Designing a minibinder against a Flavobacteriales transposase

The target is a transposase from Flavobacteriales, or possibly one domain of it: MMLNETEILKLLLPEVLIDYFDVTKIEEIEKALHIYFEEKNSIPKEFESCILQSKGFTPEIIVEDFPLRGRAVKLHIKRRRWTDIKSKQILQRDWTLIAKGTRMTHEFAEFLKKISRY

The starting minibinder has 71 residues: SNYTPEEKLRIADRHAAHADRLAEVLREMIAEDRARGPAGDTERRRIIRELLRDNIAWNRDQADELRRAAQ

Co-folded model of the target and the binder:
């Protein structure tokens, strides 16, 4: 195969989702497809001047009825938190900044809507 | 939305091109997985191949629908 699995998944899912998350598990349960995502430990650009340490994940959110054509698909999203070592603040990536730099597709808009409300 | 006929045809062409790209990837994946024997026949690989098939069909249906609507 000329493409690895990540590159294949970018053809099926919003590229921004694959750029910022690792797919940790894919399984079929009761005829629904479940895809599990954990946010990469890449320092958000808005905090690049800070010294951050990963502080685990937020509670999982489930994006149901994601329009992944022809299948019932549920996306299980774990977003990462960081601690600023100096200030002790708990920080998360600002997805609105990502939206400004990204061409908005219908799928990406629905994704942002879900993750921004949690 | 209220796309013009020309816009509908351009969007349809993008759907068709995407389906063709997915079909090419699916063929390559099937060949690779077959060459790996049992290691290529995992639940994860099977699910990805099925998702590719579903998305190919969906994109071709969208292209067809848009082309009909542009007439």
């Amino acid at each position: 195969m000329m493409l690895n699995e990540t590159e294949i998944l970018k053809l099926l899912l919003p590229e921004v989702l694959i750029d910022y998350f690792d797919v940790t598990k894919i399984e079929e349960i009761e005829k629904a497809l479940h895809i599990y995502f954990e946010e990469k430990n890449s320092i958000p650009k808005e905090f690049e001047s800070c010294i951050l340490q990963s502080k685990g994940f937020t509670p999982e959110i489930i994006v149901e009825d994601f329009p992944l054509r022809g299948r019932a698909v549920k996306l299980h999203i774990k977003r990462r938190r960081w601690t600023d070592i100096k200030s002790k603040q708990i920080l998360q990536r600002d997805w609105t900044l990502i939206a400004k730099g990204t061409r908005m597709t219908h799928e990406f808009a629905e994704f942002l809507k879900k993750i921004s409300r949690y | 939305s209220n796309y013009t006929p020309e816009e509908k045809l351009r969007i349809a062409d993008r759907h068709a091109a995407h389906a063709d790209r997915l079909a090419e990837v699916l063929r390559e994946m099937i060949a690779e997985d077959r060459a790996r024997g049992p290691a290529g026949d995992t639940e994860r690989r099977r699910i990805i191949r099925e998702l590719l098939r579903d998305n190919i069909a969906w994109n071709r249906d969208q292209a067809d629908e848009l082309r009909r609507a542009a007439q």

Nothing here was measured at the bench: both the structures and the effects on binding are computed predictions.

Is R45P, in the binder's second helix, deleterious to binding? No, it is predicted to be neutral. Arg45 only grazes target Glu5, and proline makes no lasting contact. Binder Arg44 also stops packing against Glu5, at no apparent cost. The parent sequence, meaning the best design so far, stays as it is.

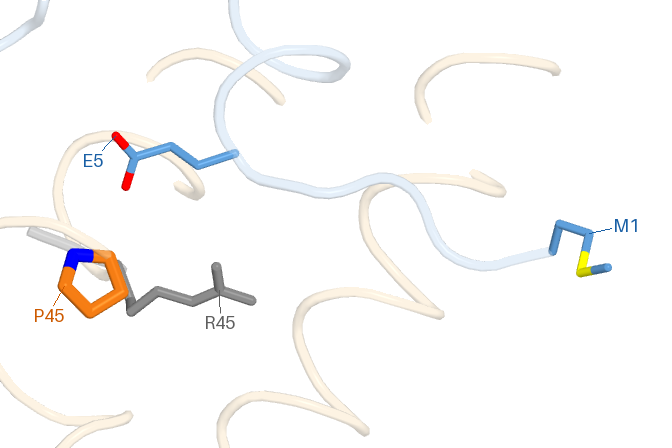
R45P with target Met1 and Glu5, showing the old side chain in gray, the new one in orange and target residues in blue. Only one of the repeated predictions is pictured each time, with dashes for its possible hydrogen bonds; the text goes by what most predictions agree on, which may be fewer bonds.

Is the I48H variant likely to gain or lose affinity? It is predicted to lose a great deal. Ile48, on helix 2, rests against target Glu5 and Ile26, whereas the histidine variant cannot be placed on the target with confidence. A polar ring is probably a poor replacement for a hydrophobic side chain beside Ile26, and Ile48 stays.

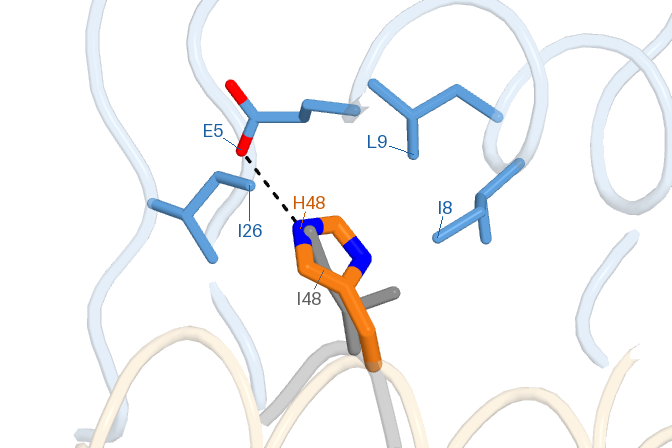
I48H with target Glu5, Ile8, Leu9 and Ile26.

Does E50I make a better binder than the parent sequence? No, the two are about equal in the prediction. Glu50, on helix 2, forms a salt bridge with target Arg71 but lies near the like charge of target Glu28. Isoleucine simply leans against Arg71, while binder Leu51 loses touch with target Leu12. Removing an attraction and a repulsion together may even out. Glu50 is retained.

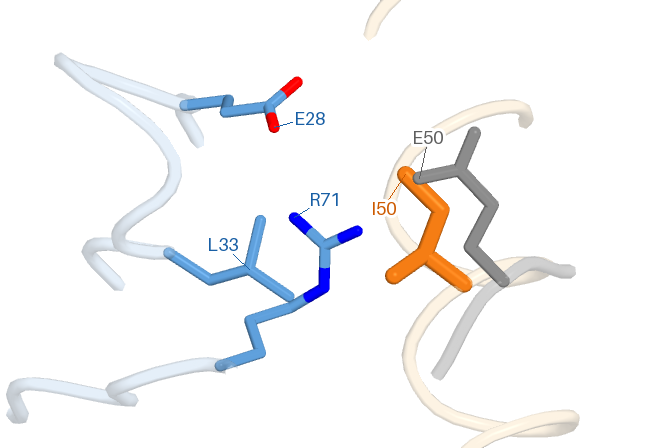
E50I with target Glu28, Leu33 and Arg71.

Does E32A harm binding? No, it is predicted to be advantageous. Glu32, on helix 1, has no stable contact with the target, but alanine settles against target Met2. A small, helix-friendly methyl group plausibly suits that hydrophobic neighbor better than a carboxylate does. E32A joins the parent sequence.

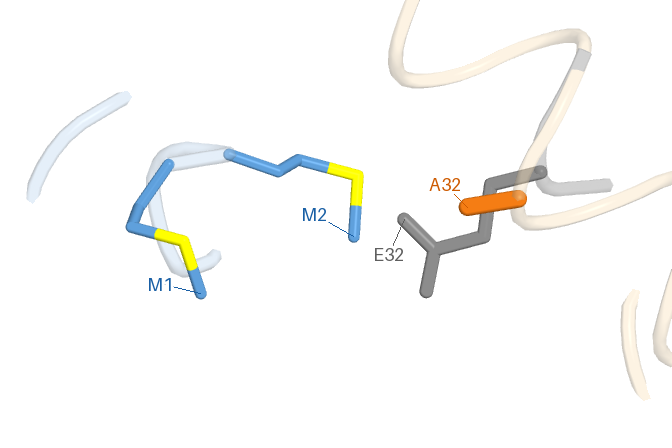
E32A with target Met1 and Met2.

Should we expect E28D to raise or lower affinity? Probably neither, as predicted affinity holds. Glu28, on helix 1, lies against target Met2, and the shorter aspartate preserves both that contact and the charge. The substitution is not carried forward.

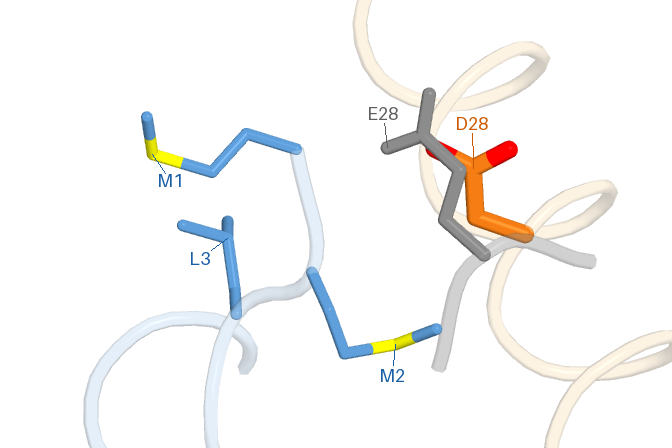
E28D with target Met1, Met2 and Leu3.

Would you agree that L51F improves on the parent sequence? The prediction puts them about level. Leu51, on helix 2, nestles among target Leu12, Leu33, Leu68 and Arg71. Phenylalanine keeps the first two and trades the others for target Leu13 and Val73. Elsewhere, binder His18 gains a hydrogen bond to the backbone of target Leu11, and binder Leu22 reaches target Leu12. The patch seems to accept a larger hydrophobic group without rewarding it, so Leu51 stays.

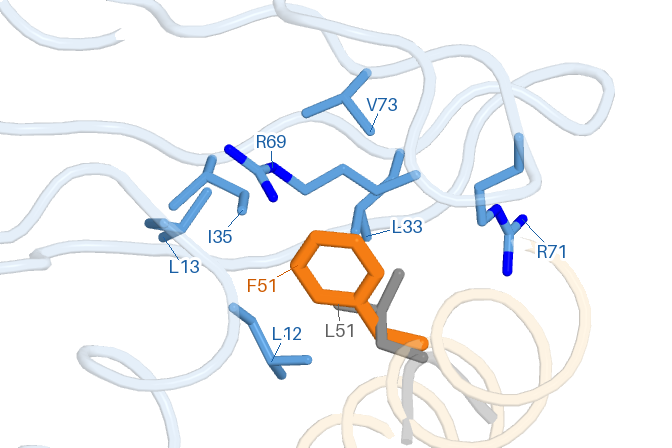
L51F with target residues including Leu12, Leu13, Leu33 and Val73.

Is L51E, at the same position, deleterious? Yes, modelled binding weakens. Glutamate gives up leucine's contacts with target Leu12, Leu33 and Leu68, lying instead against Gly70, Arg71 and Val73. Together with the previous round, this suggests that hydrophobic character matters more here than exact shape. The substitution is dropped.

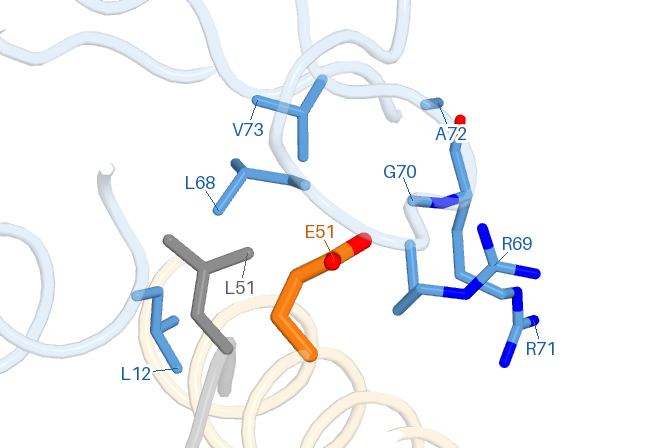
L51E with target residues including Leu12, Leu68, Gly70, Arg71 and Val73.

Will V25L gain or lose affinity? It is expected to lose heavily. In the parent sequence, Val25 on helix 1 touches target Ile8. Leucine meets target Leu3 and Leu11 instead, and binder Arg21 also comes against Leu11. Both valine and leucine are hydrophobic, so the likely problem is fit, with the longer side chain disturbing how the helix sits. Val25 stays.

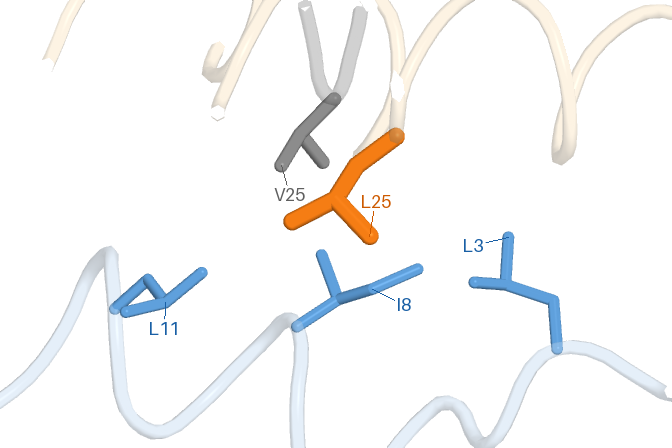
V25L with target Leu3, Ile8 and Leu11.

Is the L52I variant a better binder than its parent? No, it is computed to be about equal. Leu52, on helix 2, spans target Ile8 and Leu12. Isoleucine keeps only Leu12, and binder Leu51 loses its own contact with that residue. The similar size and chemistry may be enough to hold the interface, but the substitution is not adopted.

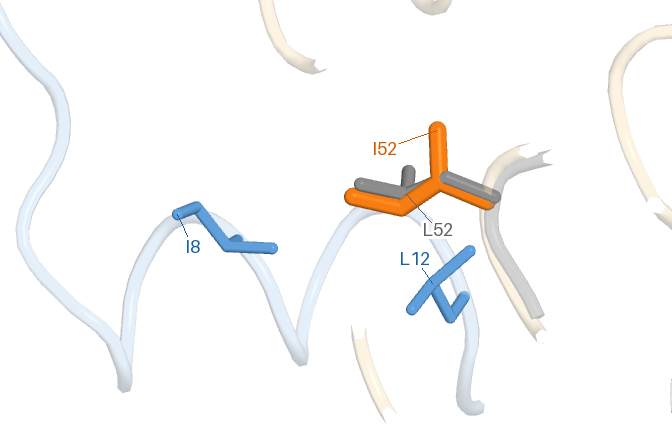
L52I with target Ile8 and Leu12.

Is H15Y detrimental to binding? No, the prediction improves. Neither histidine nor tyrosine at this helix 1 position makes a persistent contact with the target, so the contacts do not explain the gain. The parent sequence now carries H15Y/E32A.

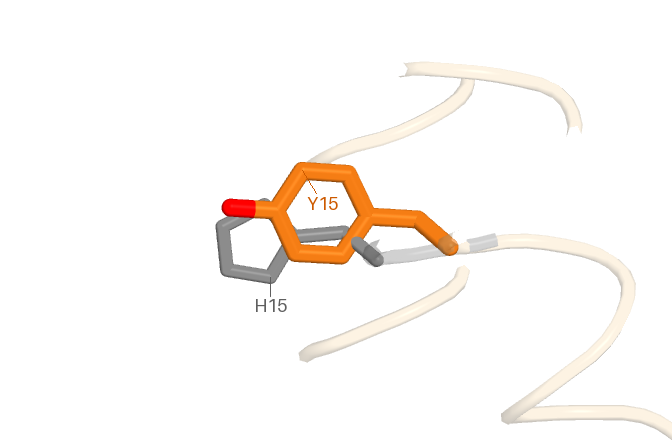
H15Y, with no target residue near enough to draw.

With Tyr15 in place, is E28D likely to strengthen or weaken binding? Again, predicted affinity holds. Glu28 only brushes target Met1 and Met2 in this background, while aspartate rests more fully against Met2. That small adjustment brings no clear benefit, and Glu28 stays.

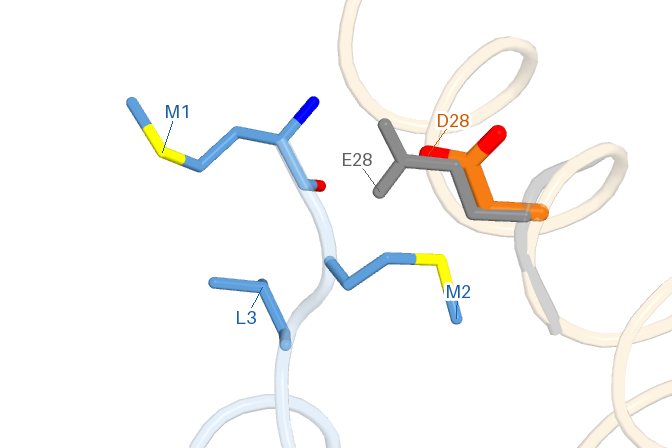
E28D in the Tyr15 background, with target Met1, Met2 and Leu3.

Does R10E outperform the parent sequence? No, predicted binding is much the same. This charge reversal on helix 1 falls where neither side chain steadily engages the target, which may be why it is tolerated. Binder Asn55 loses a hydrogen bond to target Arg69 with little evident effect. Arg10 is kept.

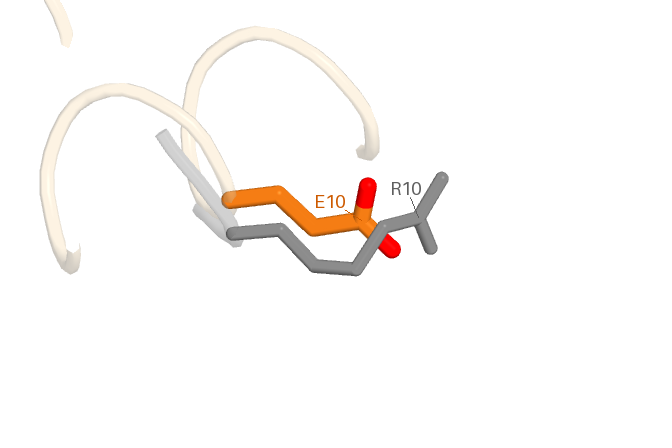
R10E, with no target residue near enough to draw.

Is N55K deleterious to binding? No, it is computed to be advantageous. Asn55, on helix 2, touches target Leu12 and hydrogen-bonds to target Arg69. Lysine gives up that bond but lies against both Leu11 and Leu12 of the target. Its long hydrocarbon stem may cover these leucines better than a short amide can. The parent sequence becomes H15Y/E32A/N55K.

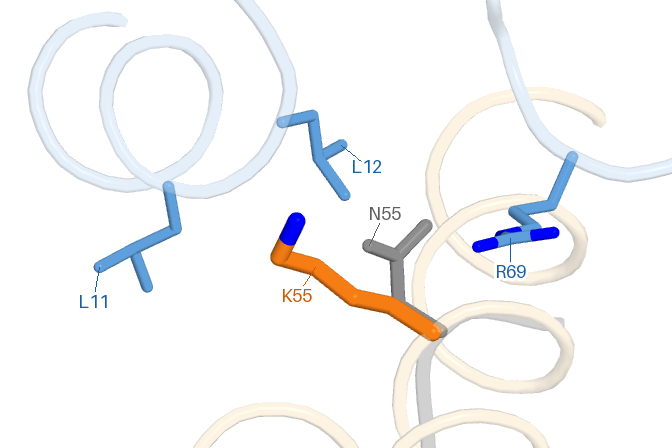
N55K with target Leu11, Leu12 and Arg69.

Is D54Y likely to gain or lose affinity? A large loss is predicted. Asp54, on helix 2, forms a salt bridge with target Arg71, which tyrosine exchanges for contacts with target Leu33, Leu68 and Val73. On the other helix, binder Val25 loses target Leu3 and Leu11, and binder Met29 loses target Ile8. Besides removing a charge pair, the bulky ring may shift the binder out of position. Asp54 stays.

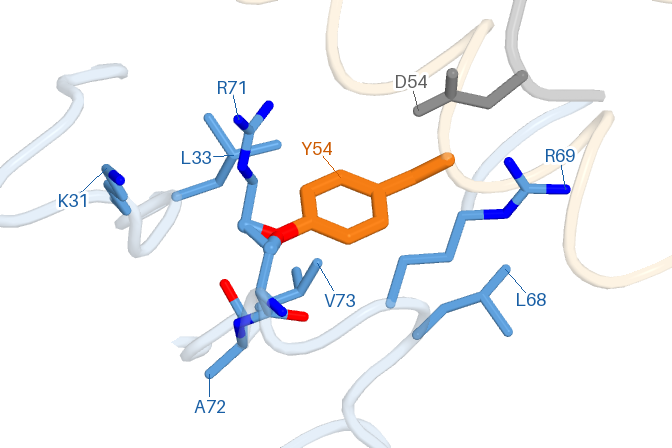
D54Y with target residues including Leu33, Leu68, Arg71 and Val73.

Would you expect L22V to bind better than the parent sequence? It is modelled as about equal. Leu22, on helix 1, touches target Leu11, and the shorter valine has no regular partner. Binder Lys55 gains a hydrogen bond to the Leu11 backbone but also approaches the like charge of target Arg69. These changes may offset one another, and the substitution is set aside.

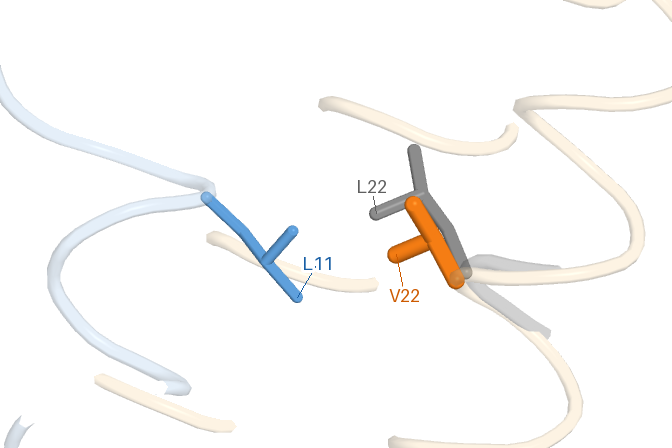
L22V with target Leu11.

Does E43H hurt binding? Yes, it is predicted to be deleterious. Glu43, on helix 2, lies along a target strand, touching Glu27 and hydrogen-bonding to the backbone of Glu28. Histidine only skims those residues and target Ile26. Losing the backbone bond probably loosens the hold on this strand, and Glu43 is retained.

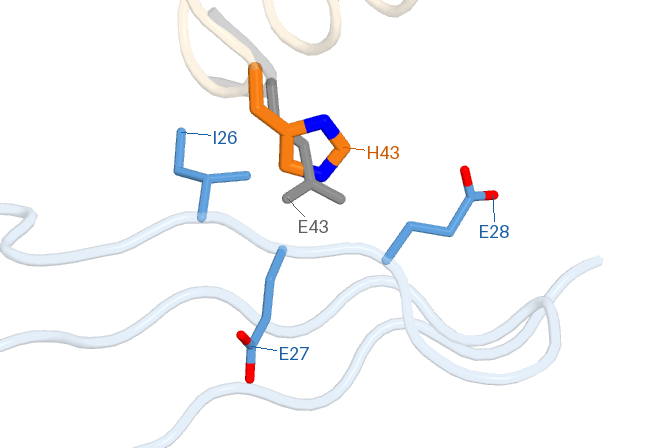
E43H with target Ile26, Glu27 and Glu28.

Will affinity rise or fall with M29F? It is predicted to fall. Methionine and phenylalanine at this helix 1 position both contact target Ile8, but with the ring present, binder Ala32 loses target Met2. Flexible methionine may fit where a rigid aromatic group disturbs its neighbors. Met29 stays.

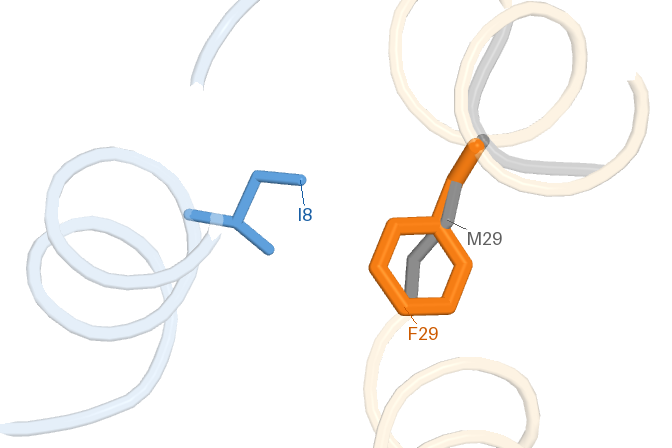
M29F with target Ile8.

The best design overall carries H15Y/E32A/N55K, has a confidently modelled interface and is predicted to bind far better than the start: SNYTPEEKLRIADRYAAHADRLAEVLREMIAADRARGPAGDTERRRIIRELLRDKIAWNRDQADELRRAAQ

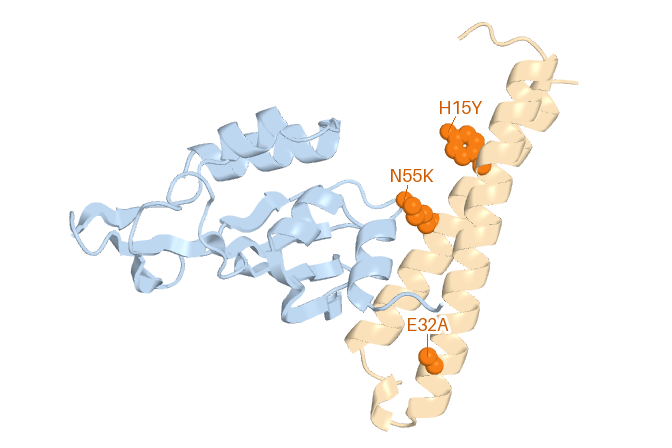
The final complex, with the target in pale blue, the binder in pale orange and side chains that differ from the start as orange spheres.

Against this target, the predictions favor a closely fitted hydrophobic center. Binder Val25, Met29, Ile47, Ile48, Leu51 and Leu52 cover a target surface that includes Leu3, Ile8, Leu9, Leu11, Leu12, Ile26 and Leu33. Position 51 accepts phenylalanine and position 52 isoleucine, while compact valine is preferred at 25, flexible methionine at 29 and isoleucine at 48. Around this center, the binder benefits from a small Ala32 beside target Met2 and a long Lys55 over target Leu11 and Leu12. Binder Tyr15 is also favored, for reasons the contacts do not reveal.

The polar contacts worth keeping are binder Glu43 to the backbone of target Glu28 and binder Asp54 to target Arg71. Binder positions 10, 22, 28, 45 and 50 tolerate the substitutions tried. The predictions argue against polar or charged side chains at 48 and 51, extra bulk at 25 and 29, histidine at 43, and trading the salt bridge at 54 for an aromatic ring.